# Recognition of a Salinimicrobium transcription elongation factor by a minibinder

The target was a transcription elongation factor from Salinimicrobium.

Target sequence: MSFNKEELYNKCLDEINKRIEQYNEKLETISGEDSENNFHPDFDEYGNKGEMLTEYEKNAAYLDRVQSMKETLANLDHSHRSETVRPGSIVETRNSYYFISVPLGEIDMDSGRKVYAISTEAPIYQHLEGKKAGDKFTFNDSDVEVVQVL

Starting binder sequence: MNRSMIKFVLEVIITLKELIKILMEIIDEMEEEEDDDGDNDDDIAKLDKILDKLMKSYFKLYHKLIKSNGGGGTSLEDLIEELIFQ

Predicted complex (target, then binder):
């Protein structure tokens, strides 16, 4: 019956931890890190050392971003319901739910509901911010109505 | 590691990356010379080994930085950009 906020938080955290693991594994593969934190990159099989360095830096940047998402999610106040849309809000529209948190995209709830985890930098948030139940706006040629702020 | 040490390690990593790039350019220039009597091949091999060591040091330092930064409110990309432009 009611929306399961704890499930949403746990699914977001699970996705974050999964991405952290994936990027850590990629970094270990590129650098050749062993269980003793020694580094044995395969320079003889890499035809371009510049590409190795670039790929390592790209994945390290992704890891840093996902670690920052984890801290953002942990610092959200999810114990207090606000009547207006703000960071931490779960917004029900006629078509979907939005979780104003971190940019994880679509989260599939066990109920079959779909929730879009977005940051305050998402374009639709520029229209959602400060809205309350009953408010309407147009986004990408679609009419959006805020049904509830959870 | 405190934020002052994080910034110091980042500065070292940036400097190390610049040195690696310079060595790659030098090796590329030496490989493009037409006179090939074998002496350049020995020098290229020595420089390539130095490059390998520098890349290992780069990975080791970056690994320590990643483990230490734990989301301290400022992303590593933001800190790197600050150091490069100031």
């Amino acid at each position: 019956m009611s929306f399961n906020k704890e499930e949403l938080y746990n699914k977001c955290l699970d996705e974050i931890n999964k991405r952290i693991e994936q990027y850590n594994e990629k970094l270990e593969t590129i650098s050749g890190e062993d269980s003793e934190n020694n580094f044995h990159p395969d320079f003889d099989e890499y035809g371009n050392k510049g590409e190795m360095l670039t790929e390592y830096e790209k994945n390290a940047a992704y890891l840093d971003r996902v670690q920052s998402m984890k801290e953002t999610l942990a610092n959200l106040d999810h114990s207090h319901r606000s009547e207006t849309v703000r960071p931490g809000s779960i917004v029900e529209t006629r078509n979907s739910y939005y979780f104003i948190s971190v940019p994880l995209g679509e989260i599939d709830m066990d109920s079959g509901r779909k929730v879009y985890a977005i940051s305050t930098e998402a374009p639709i948030y520029q229209h959602l911010e400060g809205k309350k139940a009953g408010d309407k706006f147009t986004f990408n040629d679609s009419d959006v109505e805020v049904v509830q702020v959870l | 590691m405190n934020r002052s040490m994080i910034k110091f390690v980042l500065e070292v990593i940036i400097t190390l990356k610049e040195l690696i790039k310079i060595l790659m350019e030098i090796i590329d220039e030496m490989e493009e010379e037409e006179d090939d009597d074998g002496d350049n091949d020995d020098d290229i091999a020595k420089l390539d080994k130095i490059l390998d060591k520098l890349m290992k040091s780069y990975f080791k330092l970056y690994h320590k930085l990643i483990k230490s930064n734990g989301g301290g409110g400022t992303s590593l990309e933001d800190l790197i950009e600050e150091l490069i432009f100031q």

All structures and effects on binding described here come from computation, not experiment.

## The central helix and its surroundings

The first trial, Tyr58Lys in the binder's second helix, was predicted to be severely damaging. Tyrosine had rested against the target's Leu53 and Glu57 and hydrogen-bonded to the latter, whereas the lysine variant could not be placed reliably on the target. A positive charge might seem to suit a glutamate, but it apparently could not replace the ring. The starting design remained the template.

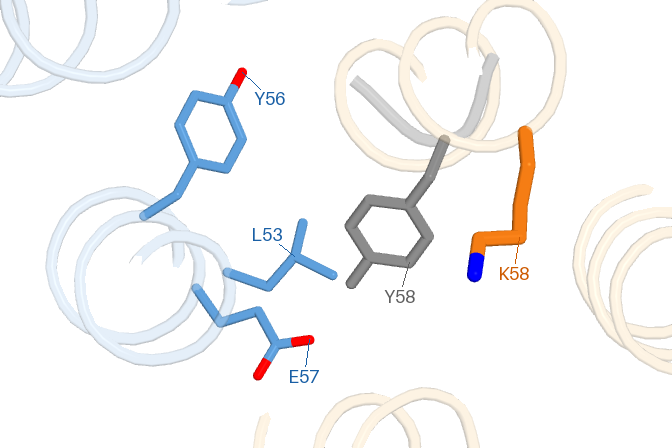
Tyr58Lys beside target Leu53, Tyr56 and Glu57, with the old side chain gray, the new one orange and target residues blue. These views use one predicted model apiece and draw its polar contacts as dashes; only those that persist from model to model count as bonds in the text.

Glu25Lys, in the first helix, was predicted to be neutral. Neither side chain made lasting contact with the target, which probably explains why reversing the charge mattered so little. The template was unchanged.

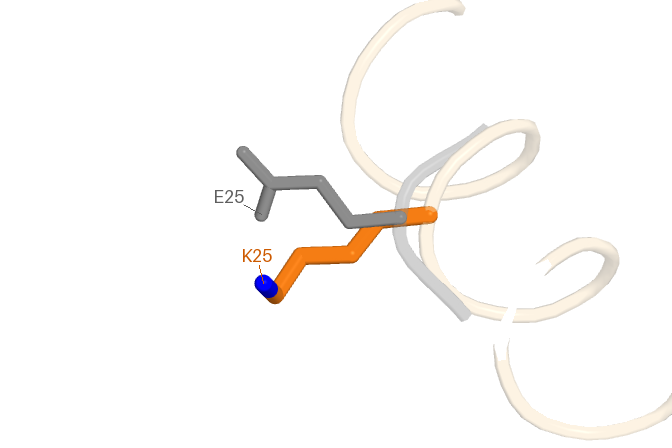
Glu25Lys, with no target residue near enough to be drawn.

Phe59Met, in the second helix, was predicted to be advantageous and became the template. Phenylalanine had lain among the target's Ser31, Phe39, Pro41, Met52 and Tyr56. Methionine kept Ser31, Phe39 and Tyr56 and added a hydrogen bond to Tyr56 involving the backbone. Nearby, binder His63 exchanged packing against target Glu33 and Phe39 for a hydrogen bond to Asn24, while binder Ile66 reached target Ala60 and Leu63. The flexible side chain may have let the helix settle more favorably.

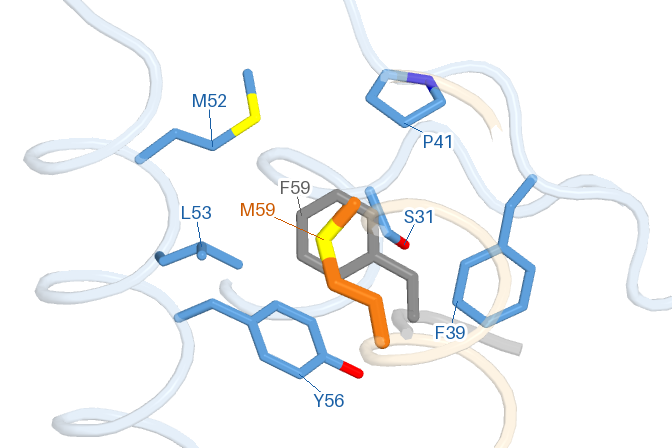
Phe59Met among target Ser31, Phe39, Pro41, Met52, Leu53 and Tyr56.

Gly70Ala, in the loop after the second helix, was predicted to be beneficial and was carried forward. Both residues only grazed the target's Gln67, but binder Glu77 gained a backbone hydrogen bond to target Asp64. Alanine allows fewer conformations than glycine and may have steadied the loop.

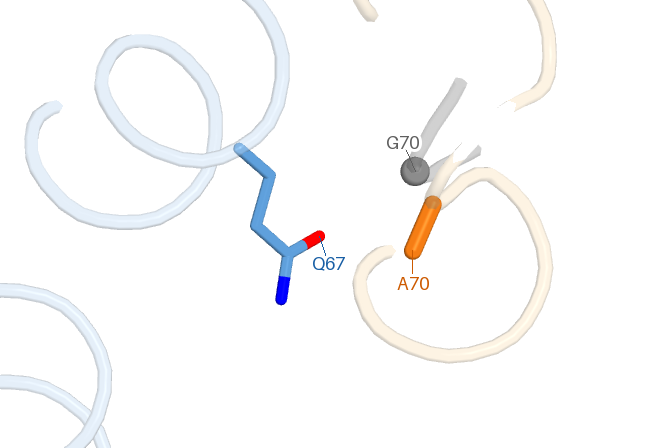
Gly70Ala beside target Gln67.

The prediction for Tyr58Met/Glu77Met was deleterious, and the template stood. Met58 still lay against the target's Leu53 and Glu57 but lacked tyrosine's hydrogen bond. In the third helix, Met77 kept the backbone bond to target Asp64 but lost the salt bridge to Arg65. Binder Met59 also left target Pro41, which it touched in the template. Both mutations removed a polar interaction, and this trial could not separate their effects.

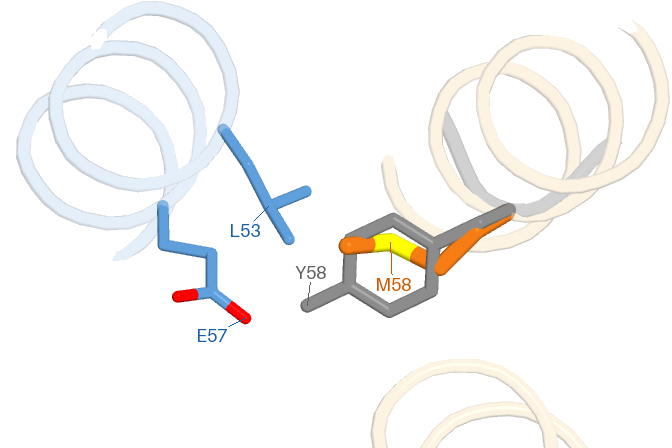
Tyr58Met beside target Leu53 and Glu57.

The reversion Met59Phe was predicted to be damaging and was discarded. The ring again reached the target's Phe39 and Met52, but the backbone bond to Tyr56 disappeared. Binder His63 moved from target Asn24 and Leu27 back to Glu33 and Phe39, and binder Glu77 lost its bond to target Asp64. Broader packing at position 59 seemed to come at the expense of other residues.

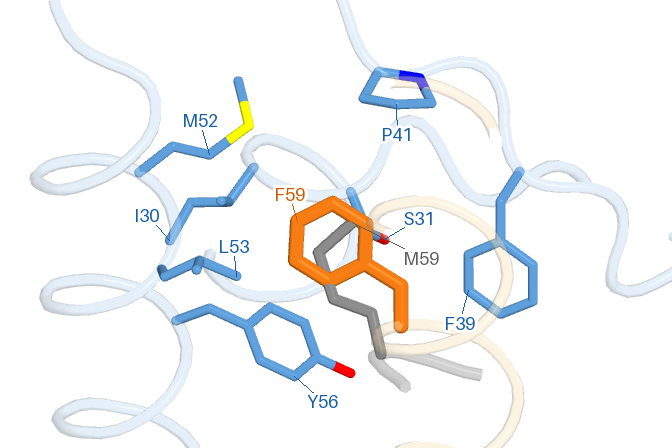
Met59Phe among target Ile30, Ser31, Phe39, Pro41, Met52, Leu53 and Tyr56.

Tyr62Asn, a turn further along the helix, was predicted to be tolerated, leaving the template as it was. Tyrosine had touched the target's Ala60, while asparagine leaned on Tyr56. Binder Tyr58 and His63 also gained contacts with target Tyr56, perhaps compensating for the missing ring.

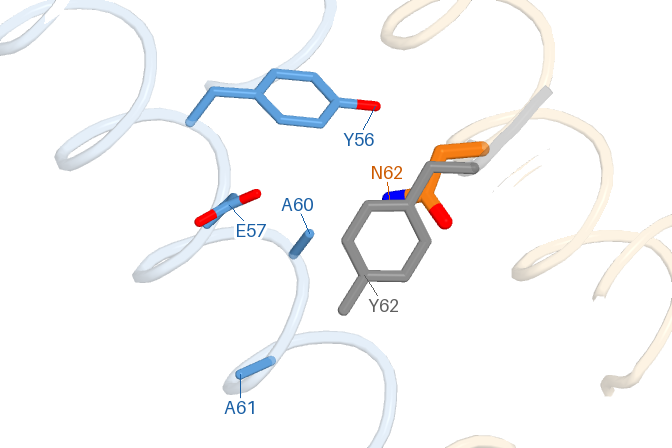
Tyr62Asn near target Tyr56, Glu57, Ala60 and Ala61.

## The patches around target Lys49 and Leu63

Asp48Asn, early in the second helix, had a neutral predicted effect and was not adopted. The salt bridge to the target's Lys49 became a hydrogen bond, and binder Glu77 lost its backbone bond to target Asp64. An uncharged partner for the lysine appeared sufficient here.

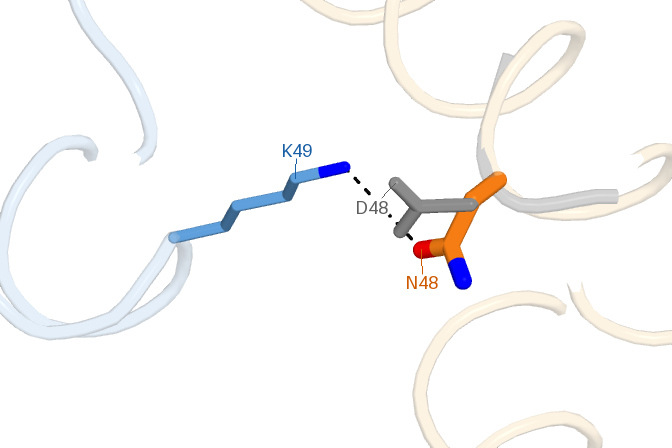
Asp48Asn beside target Lys49.

Ile66Ser, toward the other end of that helix, was predicted to be strongly deleterious and was discarded. Isoleucine had covered the target's Ala60 and Leu63, whereas serine only brushed Leu63 and Gln67. The small polar side chain probably left this hydrophobic patch poorly buried.

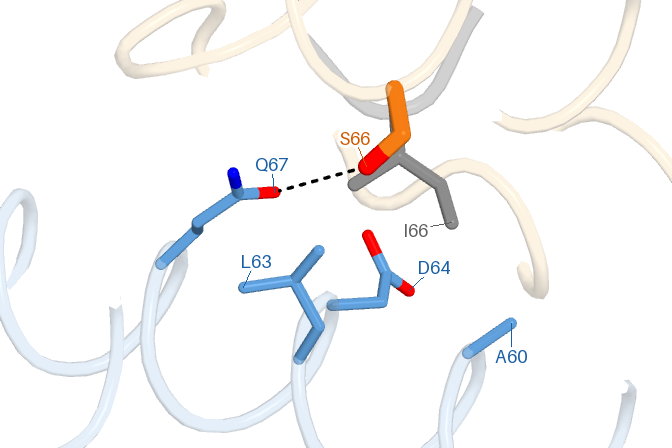
Ile66Ser near target Ala60, Leu63, Asp64 and Gln67.

Ile66Leu/Gly72Ser was predicted to be advantageous and became the template. Leucine kept the target's Ala60 and Leu63 and extended to Asp64, while loop position 72 had no persistent target contact before or after. Binder His63 gained packing against target Glu28, and binder Ala70 against target Gln67, although binder Glu77 came close to the like-charged target Asp64. Leucine's shape may have fitted better, but a contribution from serine could not be excluded.

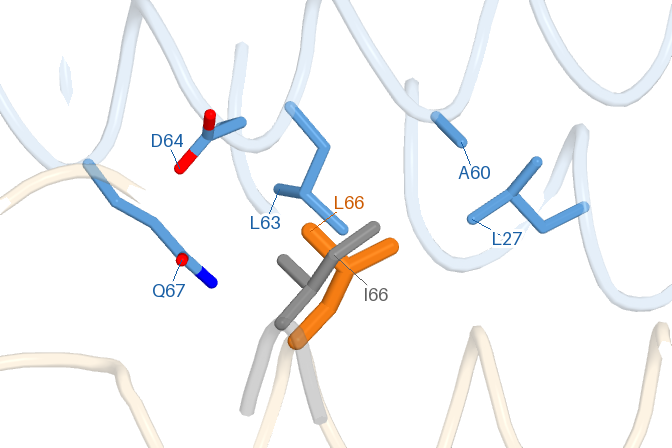
Ile66Leu among target Leu27, Ala60, Leu63, Asp64 and Gln67.

## The flanking helices and the loop

Met24Leu, in the first helix, was predicted to be tolerated and did not alter the template. Methionine had rested against the target's Lys49, which the shorter leucine scarcely reached. That contact seemed to contribute little.

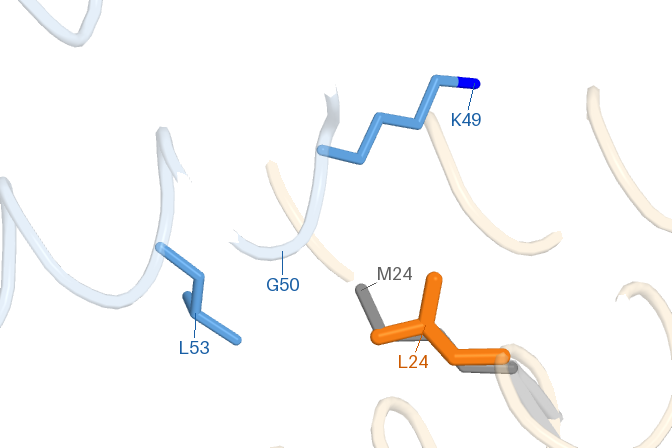
Met24Leu near target Lys49, Gly50 and Leu53.

For Lys17Asn/Tyr58Arg, the predicted effect was severely damaging, and the pair was discarded. In the template, first-helix Lys17 formed a salt bridge with the target's Glu57, while Tyr58 hydrogen-bonded to that glutamate and covered Leu53. Without them, no dependable binding arrangement emerged. The result echoed Tyr58Lys, although the share due to Lys17Asn remained unknown.

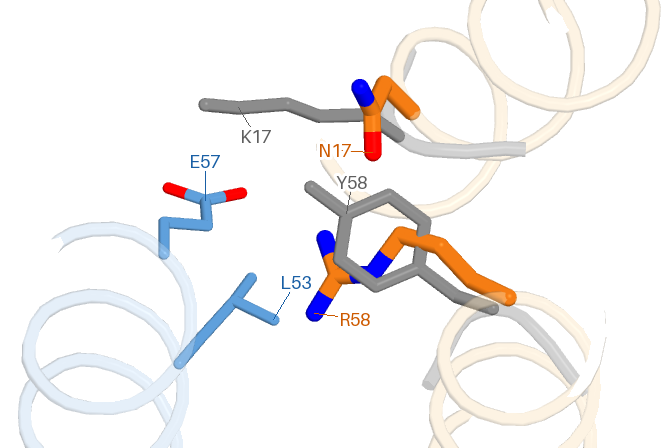
Lys17Asn/Tyr58Arg laid onto the earlier design's pose, with target Leu53 and Glu57.

On the current template, Asp48Asn was again predicted to be neutral and was not kept. A hydrogen bond once more replaced the salt bridge to the target's Lys49. Binder Asp52, which also paired with that lysine, may have made the charge at position 48 dispensable.

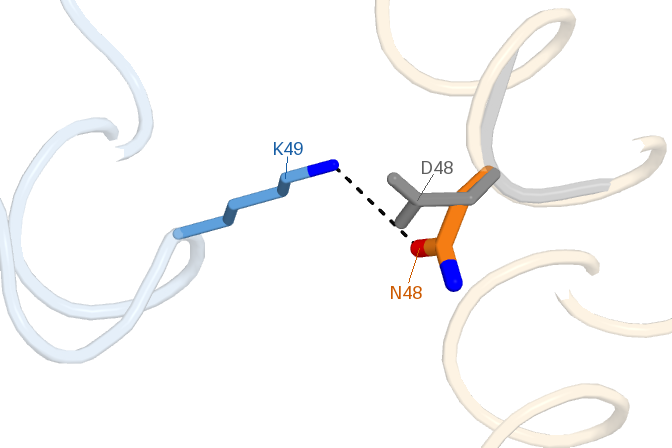
Asp48Asn facing target Lys49.

Ala70Pro was predicted to be highly deleterious, so alanine stayed. Alanine had sat against the target's Gln67, which proline met only lightly. Binder His63 gained contact with target Phe39, and binder Lys67 a salt bridge to target Glu33. These contacts did not explain so large a loss; proline's rigid backbone and missing amide hydrogen may have distorted the loop.

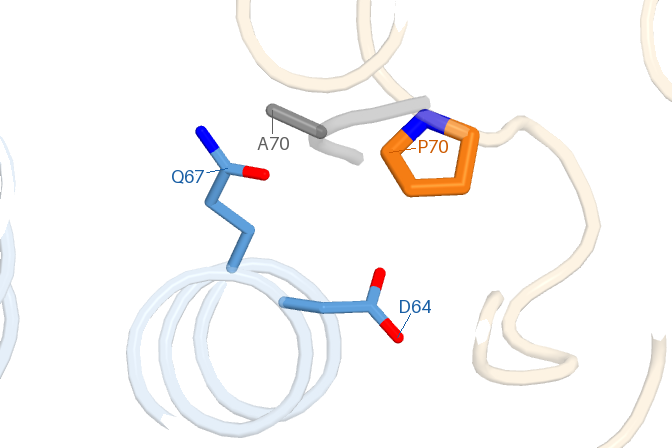
Ala70Pro near target Asp64 and Gln67, with the old binder laid onto the new pose.

Glu77Gln made no appreciable difference to predicted binding and was not adopted. Glutamine kept the backbone bond to the target's Asp64, while losing both the salt bridge to Arg65 and the like-charge encounter with Asp64. Attraction and repulsion may have roughly cancelled.

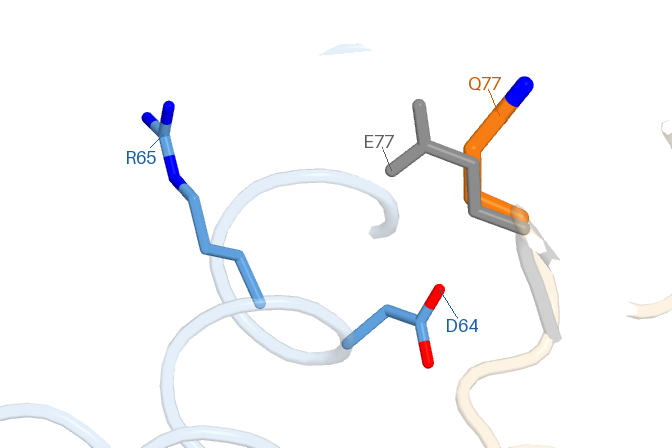
Glu77Gln beside target Asp64 and Arg65.

Together, Met24Leu/Asp48Asn were predicted to be tolerated, and the template was retained. Leu24 only skimmed the target's Lys49 and Gly50, in place of methionine's firmer contact with the lysine, and Asn48 offered a hydrogen bond in place of the salt bridge. Even combined, these changes around Lys49 appeared to cost little.

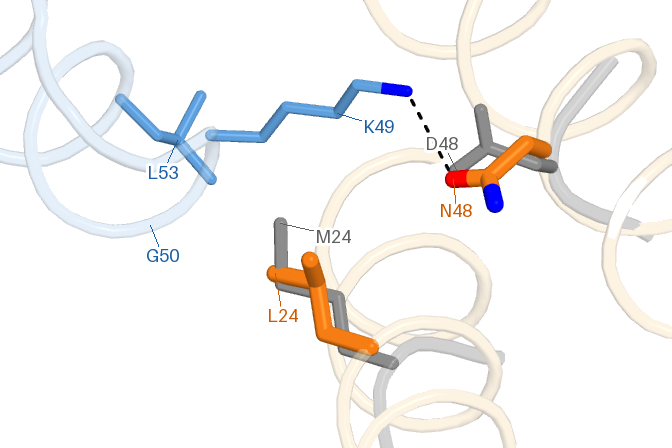
Met24Leu/Asp48Asn near target Lys49, Gly50 and Leu53.

## The complete interface

The best design carried Phe59Met/Ile66Leu/Gly70Ala/Gly72Ser. Its interface was modelled with confidence, and its predicted binding was far better than that of the starting design.

Final binder sequence: MNRSMIKFVLEVIITLKELIKILMEIIDEMEEEEDDDGDNDDDIAKLDKILDKLMKSYMKLYHKLLKSNAGSGTSLEDLIEELIFQ

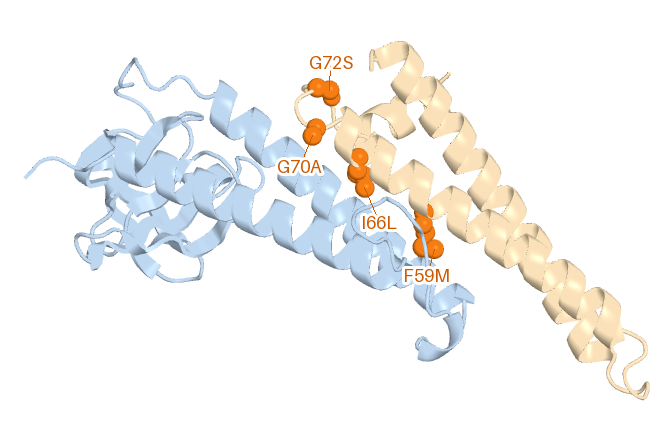
The final complex, with the target pale blue, the binder pale orange and side chains that differ from the start as orange spheres.

The predictions favored a binder anchored by its second helix. At position 58 they favored tyrosine, which both covered the target's Leu53 and hydrogen-bonded to Glu57, the partner of binder Lys17. At position 59, flexible methionine was preferred to phenylalanine against target Ser31, Pro41, Met52 and Tyr56. Position 66 called for a sizeable aliphatic side chain over target Ala60 and Leu63, with leucine, tested only alongside Ser72, faring best. In the loop, alanine was favored over glycine at position 70, next to target Gln67.

Binder positions 24, 25, 48, 62 and 77 accepted the substitutions noted above with little predicted change, and the salt bridges from Asp48 and Glu77 each appeared dispensable. The predictions argued most strongly against lysine at 58, arginine at 58 together with loss of Lys17, serine at 66 and proline at 70.